The target was a DUF6916 domain-containing protein.

Target sequence: MVSAADFERAAGSVFTVSAGGRRFSLELTQVRRIEASPRDGGGFTLLFKGPGDVRLPQAIYHFTGDTIADDIFIVPVSVDASGYHYEAVFN

Starting nanobody, numbered sequentially rather than by an antibody scheme: EVQLVESGGGLVQPGRSLTLSCAASGSSISTALMGWYRQAPGKQRELVAAIFGSQRYYADSVKGRFTISRDNAKNSIYLQMNSLRPEDTALYYCARSEPFDVDKVYWGQGTQVTVSS

Predicted complex (target, then binder):
Amino acid sequence: MVSAADFERAAGSVFTVSAGGRRFSLELTQVRRIEASPRDGGGFTLLFKGPGDVRLPQAIYHFTGDTIADDIFIVPVSVDASGYHYEAVFN
Amino acid sequence: EVQLVESGGGLVQPGRSLTLSCAASGSSISTALMGWYRQAPGKQRELVAAIFGSQRYYADSVKGRFTISRDNAKNSIYLQMNSLRPEDTALYYCARSEPFDVDKVYWGQGTQVTVSS
């Protein structure tokens, strides 16, 4: 089971994100711990940034980083000059 | 064949609570991405809440008021809706998404929730 600390150590790194044979690069930009979470070891929110020319629909993707591999549900939550932003919540 | 049947909708006064249920058949939901969506008249369908493993997602408009849950033994998900507001009025849909296939989504027929005085 992945933890907030695992992702905090990976903050700023780029994950290979894949579904259905398609591959994307998303940067982990933020890890926020959640107050009063029932999750064992504490809840947390992740923010990822991807290219501005592709919007990933909300779905489960396989995430592979240097030290973490996991299936993560993400939701696109905003877009700005730096790209599309996605949120994952572990709670 | 995957089938999803929603129930629990109705007419309620503002500030009251409802629980929606979605019974799934044809496939186990235990490892699936399951979600509740809603569509109000004249608006696009929007994700309200979702559950996948230890992940739970809530739209900002419902955080703190709605809770999604899953009962694997009954192959069902639920949406507890507290402190209901008129803007929560919508047709609520249960959905099952296949992992890694963004185009495969199974939908129920929907259950109407109306919040009015």
């Amino acid at each position: 089971m992945v933890s907030a600390a695992d992702f905090e150590r990976a903050a700023g790194s780029v994950f290979t994100v894949s579904a259905g044979g398609r591959r994307f690069s998303l940067e982990l930009t933020q890890v926020r711990r959640i107050e009063a979470s029932p999750r064992d070891g504490g809840g947390f929110t992740l923010l990822f940034k991807g290219p501005g020319d592709v919007r990933l629909p909300q779905a489960i993707y396989h995430f592979t980083g240097d030290t973490i591999a996991d299936d993560i549900f993400i939701v696109p939550v905003s877009v700005d000059a730096s790209g599309y932003h996605y949120e994952a919540v572990f709670n | 064949e995957v089938q999803l049947v929603e129930s629990g909708g109705g007419l309620v006064q503002p500030g009251r609570s409802l629980t929606l249920s979605c019974a799934a058949s044809g496939s186990s939901i235990s490892t699936a991405l399951m979600g509740w969506y809603r569509q109000a008249p004249g608006k696009q369908r929007e994700l309200v809440a979702a559950i996948f493993g230890s992940q739970r997602y809530y739209a900002d408009s419902v955080k703190g008021r709605f809770t999604i849950s899953r009962d694997n033994a009954k192959n069902s998900i639920y949406l507890q809706m507290n402190s209901l507001r008129p803007e929560d009025t919508a047709l609520y849909y249960c959905a099952r998404s296949e992992p890694f296939d963004v185009d495969k989504v199974y939908w129920g027929q929907g259950t109407q929730v109306t919040v009015s005085s």

Every statement about binding rests on a prediction of the interface, with structures and outcomes alike computed rather than measured.

After A50T, the first step, the binder was predicted to hold the target more loosely than the starting design, which remained the incumbent (the best design so far). Ala50 in CDR2 had rested against the target's Phe73. The variant could not be placed reliably, but threonine's larger, partly polar side chain may have fitted poorly beside that ring.

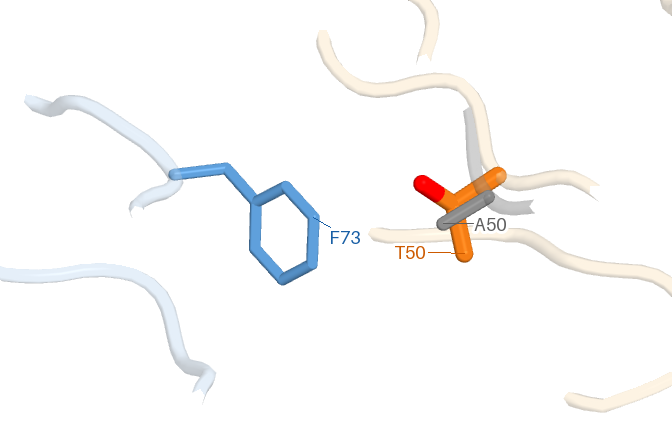
A50T beside target Phe73, with the old side chain in gray, the new one in orange and target residues in blue. Each close-up shows one of several predicted models, with close polar atoms joined by dashes; only those that persist from model to model count as bonds in the text.

The V102P variant was no different from the incumbent in predicted binding and was not kept. Val102 in CDR3 had touched the target's Pro57, Ala59 and Tyr61. Proline, similarly small and nonpolar, retained Pro57 and Ala59, which apparently sufficed.

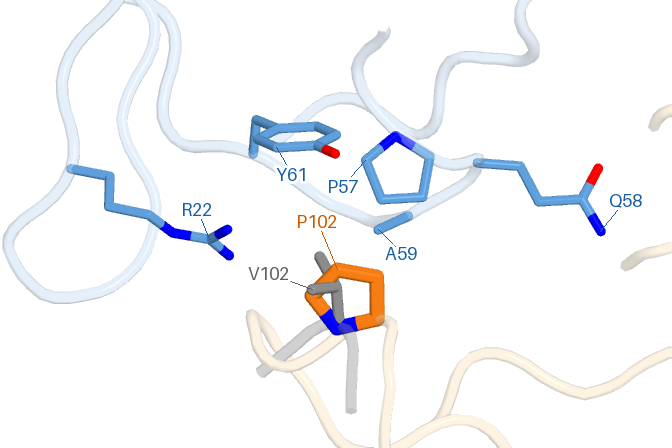
V102P with target Pro57, Ala59 and Tyr61.

For S54V+F100Y, no effect on affinity was expected, and the incumbent stayed. Ser54 in CDR2 had hydrogen-bonded to the target's Arg39 and, backbone to backbone, to its Asn91. Phe100 in CDR3 had lain against target Ala19, Ile60, Tyr61, His62 and Asp71, with a backbone bond to Gly20. The variant's placement was uncertain, so contacts could not explain the tie.

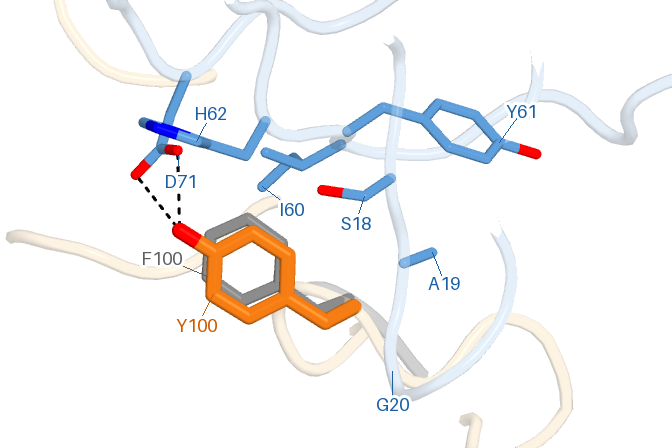
F100Y among target Ala19, Gly20, Ile60, Tyr61, His62 and Asp71.

Benchmarked against the incumbent, the R56Y variant ranked about equally for predicted binding and was set aside. Arg56 in CDR2 had only grazed the target's Val89 and Asn91. Tyrosine leaned on Asn91 and formed a backbone hydrogen bond with Val89, while the binder's Gln55 gained a bond to the backbone of target Asp71. These added contacts brought no evident advantage.

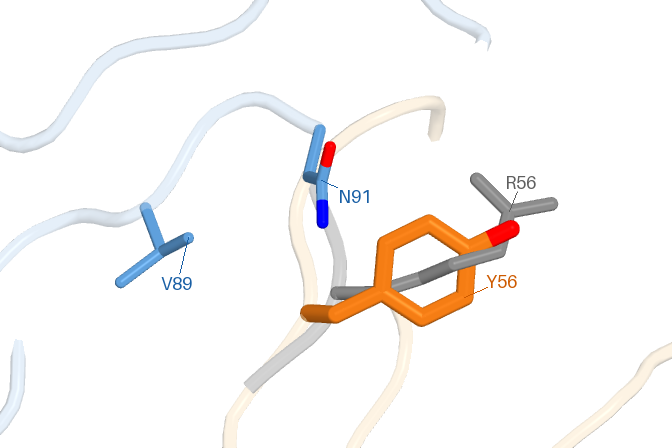
R56Y beside target Val89 and Asn91.

After L33V+F52V+F100L, the modelled binder held on more loosely than the incumbent and had no dependable position. Leu33 in CDR1 and Phe52 in CDR2 had both covered the target's Ile60 and Phe73, and binder Phe100 had also reached Ile60. Shrinking all three probably left this hydrophobic patch less well covered, though no single change could be blamed.

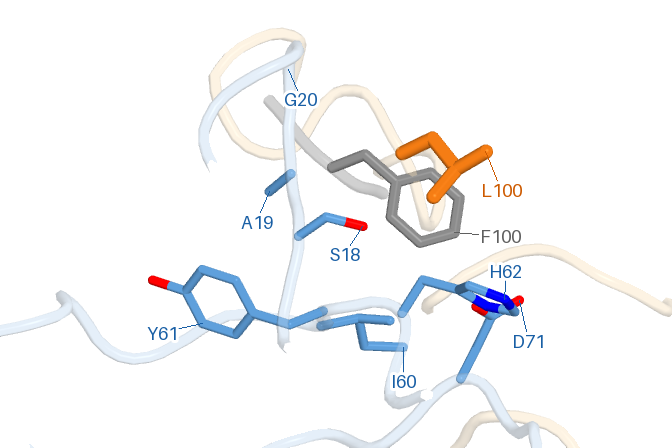
F100L with target Ala19, Ile60, Tyr61, His62 and Asp71.

The Q55F variant was a weaker predicted binder than the incumbent. Gln55 in CDR2 had fitted against the target's Ile72, Phe73, Val89 and Phe90 while hydrogen-bonding to the backbone of Phe73. No reliable complex emerged, but a phenyl ring cannot make that bond, suggesting that the amide mattered despite its nonpolar neighbours.

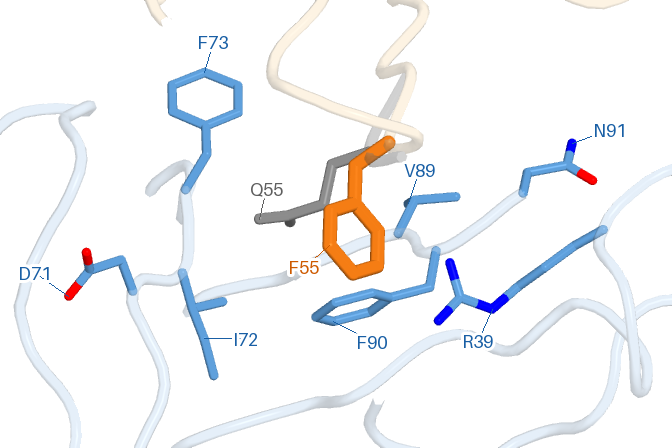
Q55F laid onto the earlier design's pose, near target Ile72, Phe73, Val89 and Phe90.

The expected effect of L33Y+Y57A on affinity was detrimental, and the binding geometry was unclear. Tyr57 in CDR2 had lain across the target's Phe73 and Val75, a surface that alanine could hardly cover. A tyrosine at binder position 33 may also have crowded target Ile60 and Phe73.

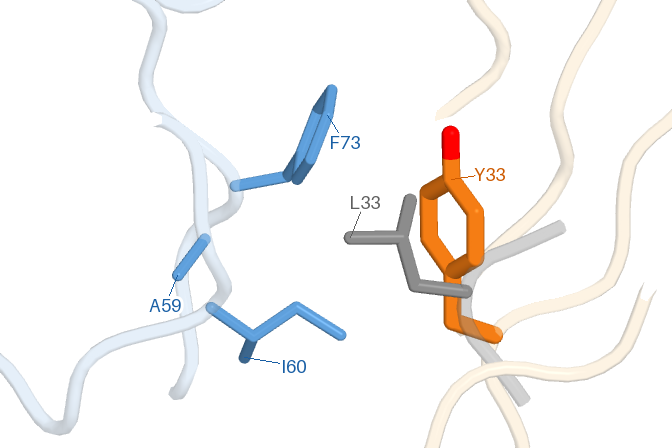
L33Y beside target Ala59, Ile60 and Phe73.

Set against the incumbent, the F52M+Y57A variant ranked lower for computed binding. It removed the ring at binder position 57 again and put a flexible chain where Phe52 had met the target's Ile60, Asp71 and Phe73. Losing flat aromatic surfaces was a plausible cause, although there was no trustworthy structure to check.

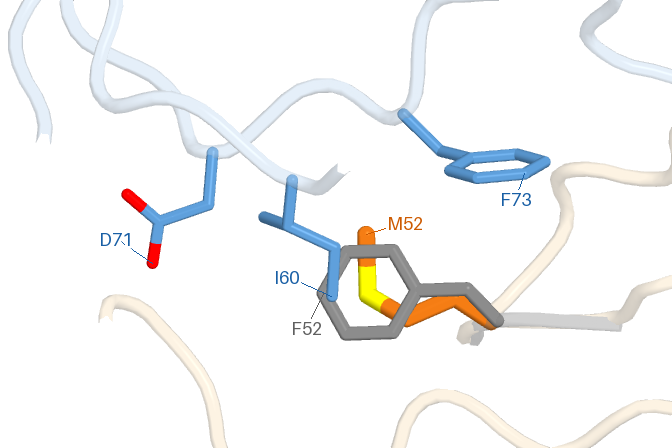
F52M with target Ile60, Asp71 and Phe73.

After Y57I, the binder was predicted to grip the target less tightly than the incumbent did. This step isolated position 57, and hydrophobicity alone did not appear to be enough there. The variant's placement was unresolved, but branched isoleucine probably lacked the reach of a ring over target Phe73 and Val75.

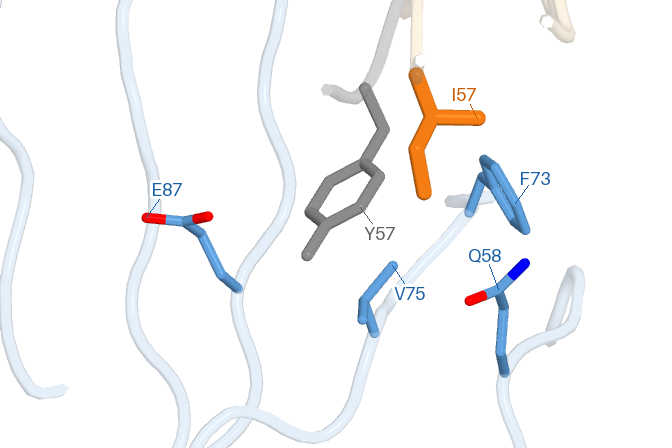
Y57I near target Gln58, Phe73, Val75 and Glu87.

The F52Y+Y57H+F100D variant was about level with the incumbent in predicted binding and was not adopted. The binder's Tyr52 and His57 preserved their predecessors' contacts, consistent with rings suiting both sites. Its Asp100 made no lasting contact and its Val102 lost target Pro57, while its Arg56 gained a backbone bond with target Val89. Either Phe100 was less important than its contacts implied, or the other changes compensated.

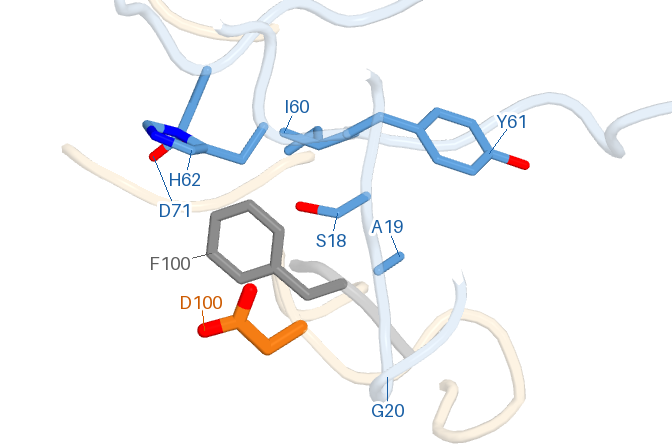
F100D with target Ala19, Gly20, Ile60, Tyr61, His62 and Asp71.

For L33H+A50V+F100L, the computed effect on affinity was unfavorable. Histidine brought polarity to a site facing the target's Ile60 and Phe73, valine added bulk beside Phe73, and leucine replaced the CDR3 ring. With no settled complex, the causes could not be separated, though the result echoed A50T.

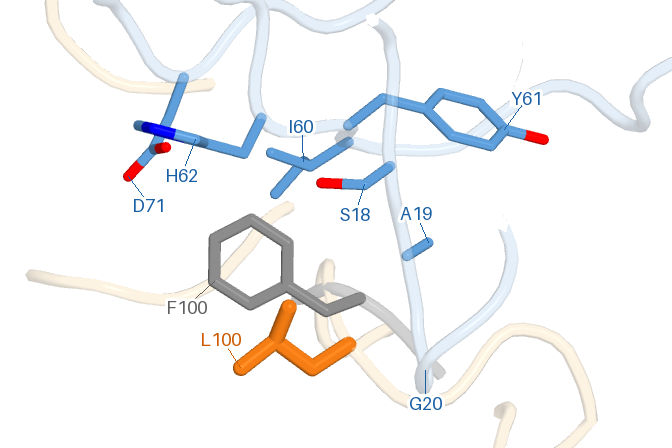
F100L laid onto the earlier design's pose, among target Ala19, Ile60, Tyr61 and His62.

Benchmarked against the incumbent, the Y57W+V105R variant ranked higher for predicted binding and took its place. Trp57 still covered the target's Phe73 and Val75 and added a hydrogen bond to its Glu87, as suits a broad ring carrying an NH donor. Arg105 in CDR3 just brushed target Gln58, whereas valine had made no stable contact. Tryptophan therefore seemed the likelier contributor, but neither change was tested alone.

Elsewhere, the binder's Gln55 and Arg56 gained hydrogen bonds to the target backbone at Asp71 and Val89, respectively. Gln55 stopped packing against target Phe73, and binder Phe100 lost its backbone bond with target Gly20.

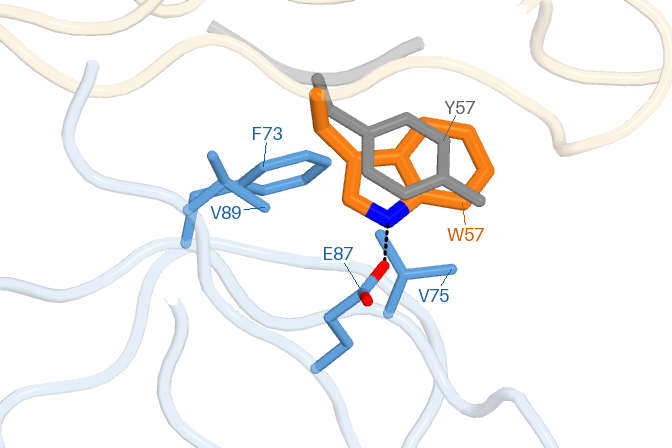
Y57W with target Phe73, Val75, Glu87 and Val89.

After A50W+S54W+F100L, the binder was expected to hold on far more loosely than the new incumbent. Tryptophans replaced the small Ala50, next to target Phe73, and Ser54, which had bonded to target Arg39 and Asn91. Crowding was a reasonable inference, although the variant had no clear placement and the loss of its Phe100 could have contributed.

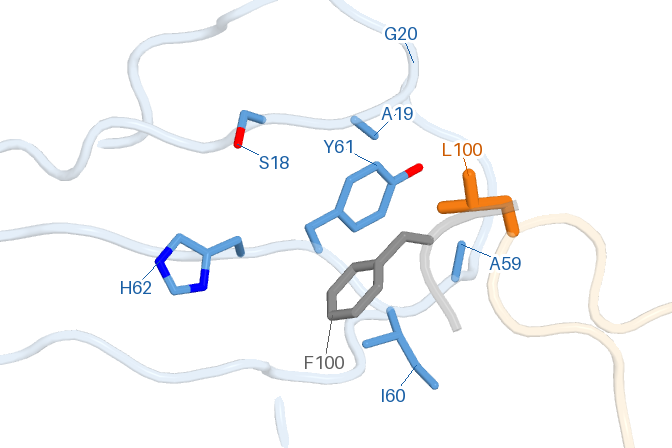
F100L near target Ala19, Ala59, Ile60, Tyr61 and His62.

The Q55Y+W57K+F100M variant was a much weaker predicted binder than the incumbent. It gave up Gln55, which had bonded to the target backbone at Asp71 and Phe73, along with the rings at binder positions 57 and 100. Lysine might in principle pair with target Glu87, but would cover Phe73 and Val75 poorly. The modelled complex was too uncertain to confirm either idea.

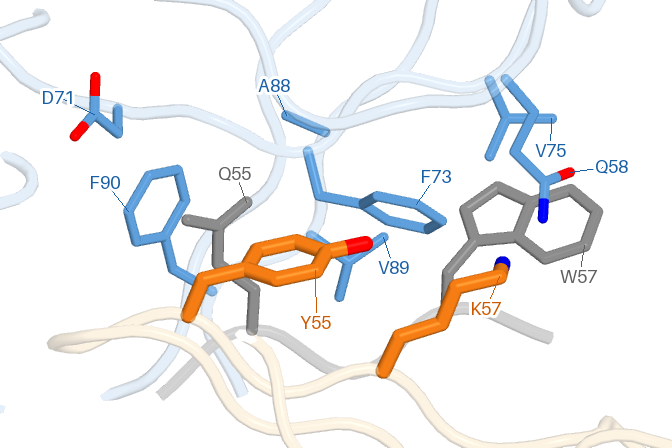
Q55Y+W57K with target Asp71, Phe73, Val75, Val89 and Phe90.

For V102P, now made on the updated incumbent, no effect on affinity was expected, and valine stayed. Here Val102 had touched the target's Pro57, while proline reached both Pro57 and Ala59. The position again seemed to accept either compact side chain.

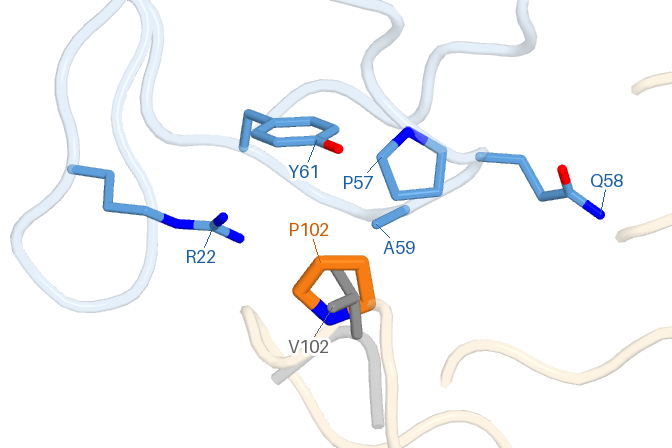
V102P near target Arg22, Pro57, Gln58, Ala59 and Tyr61.

Compared with the incumbent, the L33M+W57K+F100W variant ranked far lower for computed binding and could not be positioned with confidence. Both variants carrying W57K thus fell steeply, consistent with a need for a ring against target Phe73 and Val75. However, the changes at binder positions 33 and 100 could also have disturbed the fit around target Ile60.

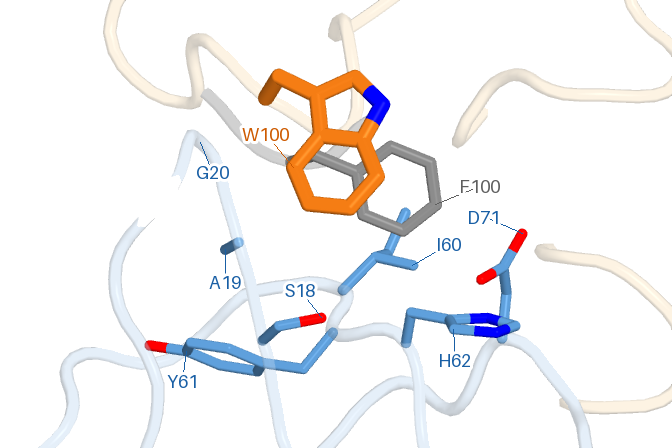
F100W among target Ala19, Ile60, Tyr61, His62 and Asp71.

After F52W, the binder was predicted to hold the target far more tightly, and this variant became the incumbent. Phe52 had touched the target's Ile60 and Asp71; tryptophan kept both and extended to Ile72. The larger ring probably filled the space over these strands more completely.

The surrounding contacts shifted too. Binder Leu47 reached target Val75, and binder Phe100 formed a backbone bond with target Ile60. The binder's Gln55 regained packing against target Phe73 but lost its bond to Asp71, and binder Trp57 left Phe73. The gain belonged to F52W, though some of it may have come through this resettling.

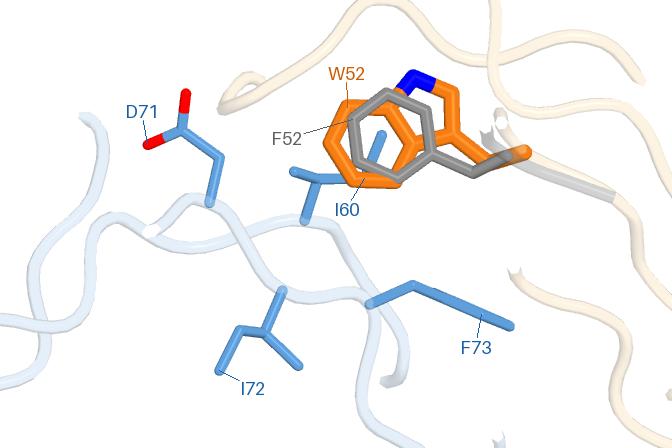
F52W with target Ile60, Asp71, Ile72 and Phe73.

The L33A+G53R+V102P variant was a stronger predicted binder than the incumbent and was carried forward. Ala33 still touched the target's Ile60 and Phe73, and Arg53 in CDR2 skimmed its Asp71, where glycine had made no persistent contact. Pro102 met target Ala19, Pro57 and Tyr61, whereas valine had met Ala59 and Tyr61. Binder Trp52 traded target Asp71 and Ile72 for Phe73, and binder Phe100 recovered its backbone bond with target Gly20. The smaller Ala33 may have made room for tryptophan, but the three changes were not separated in this background.

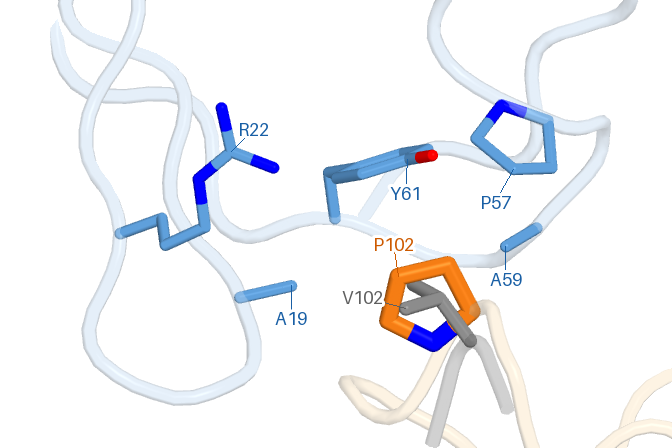
V102P with target Ala19, Pro57, Ala59 and Tyr61.

The best design overall carried L33A+F52W+G53R+Y57W+V102P+V105R. It ranked far above the start for predicted binding, with a confidently modelled interface.

Final sequence: EVQLVESGGGLVQPGRSLTLSCAASGSSISTAAMGWYRQAPGKQRELVAAIWRSQRWYADSVKGRFTISRDNAKNSIYLQMNSLRPEDTALYYCARSEPFDPDKRYWGQGTQVTVSS

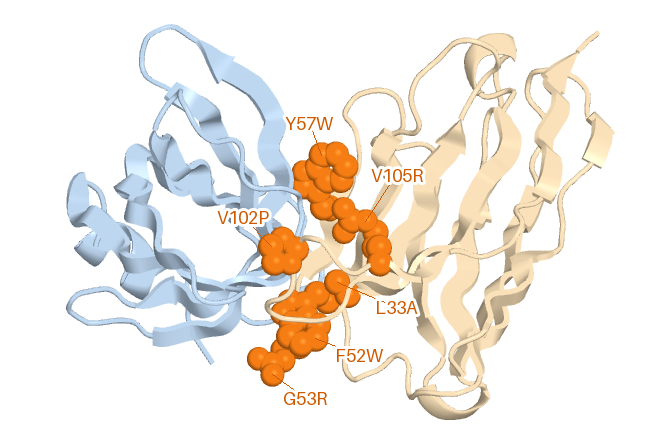
The whole final complex, with the target in pale blue, the binder in pale orange and side chains that differ from the start as orange spheres.

The predictions favored broad aromatic side chains over the target's hydrophobic strand surface around Ile60, Phe73 and Val75. Tryptophan at binder position 52 had the clearest support. Tryptophan at 57, which ended against target Val75 and Val77 and bonded to Glu87, was favored together with binder Arg105, which ended bonded to the backbone of target Gln58. Beside these rings, the best design had small residues: Ala50 and, in the company of Trp52, Ala33.

The favored designs also kept their polar anchors. Binder Gln55 bonded to the backbone of target Phe73, binder Ser54 to target Arg39 and Asn91, and framework Tyr37 to target Gln58, while binder position 56 paired with the backbone of target Val89. In CDR3, Phe100 and a compact nonpolar residue at 102 suited the area around target Ala19 and Tyr61, although Phe100 was never shown to be essential.

The predictions argued against threonine at binder position 50, phenylalanine at 55 and isoleucine at 57. Combined changes pointed more tentatively toward avoiding added bulk at 50, the loss of the amide at 55, and any nonaromatic side chain at 52 or 57.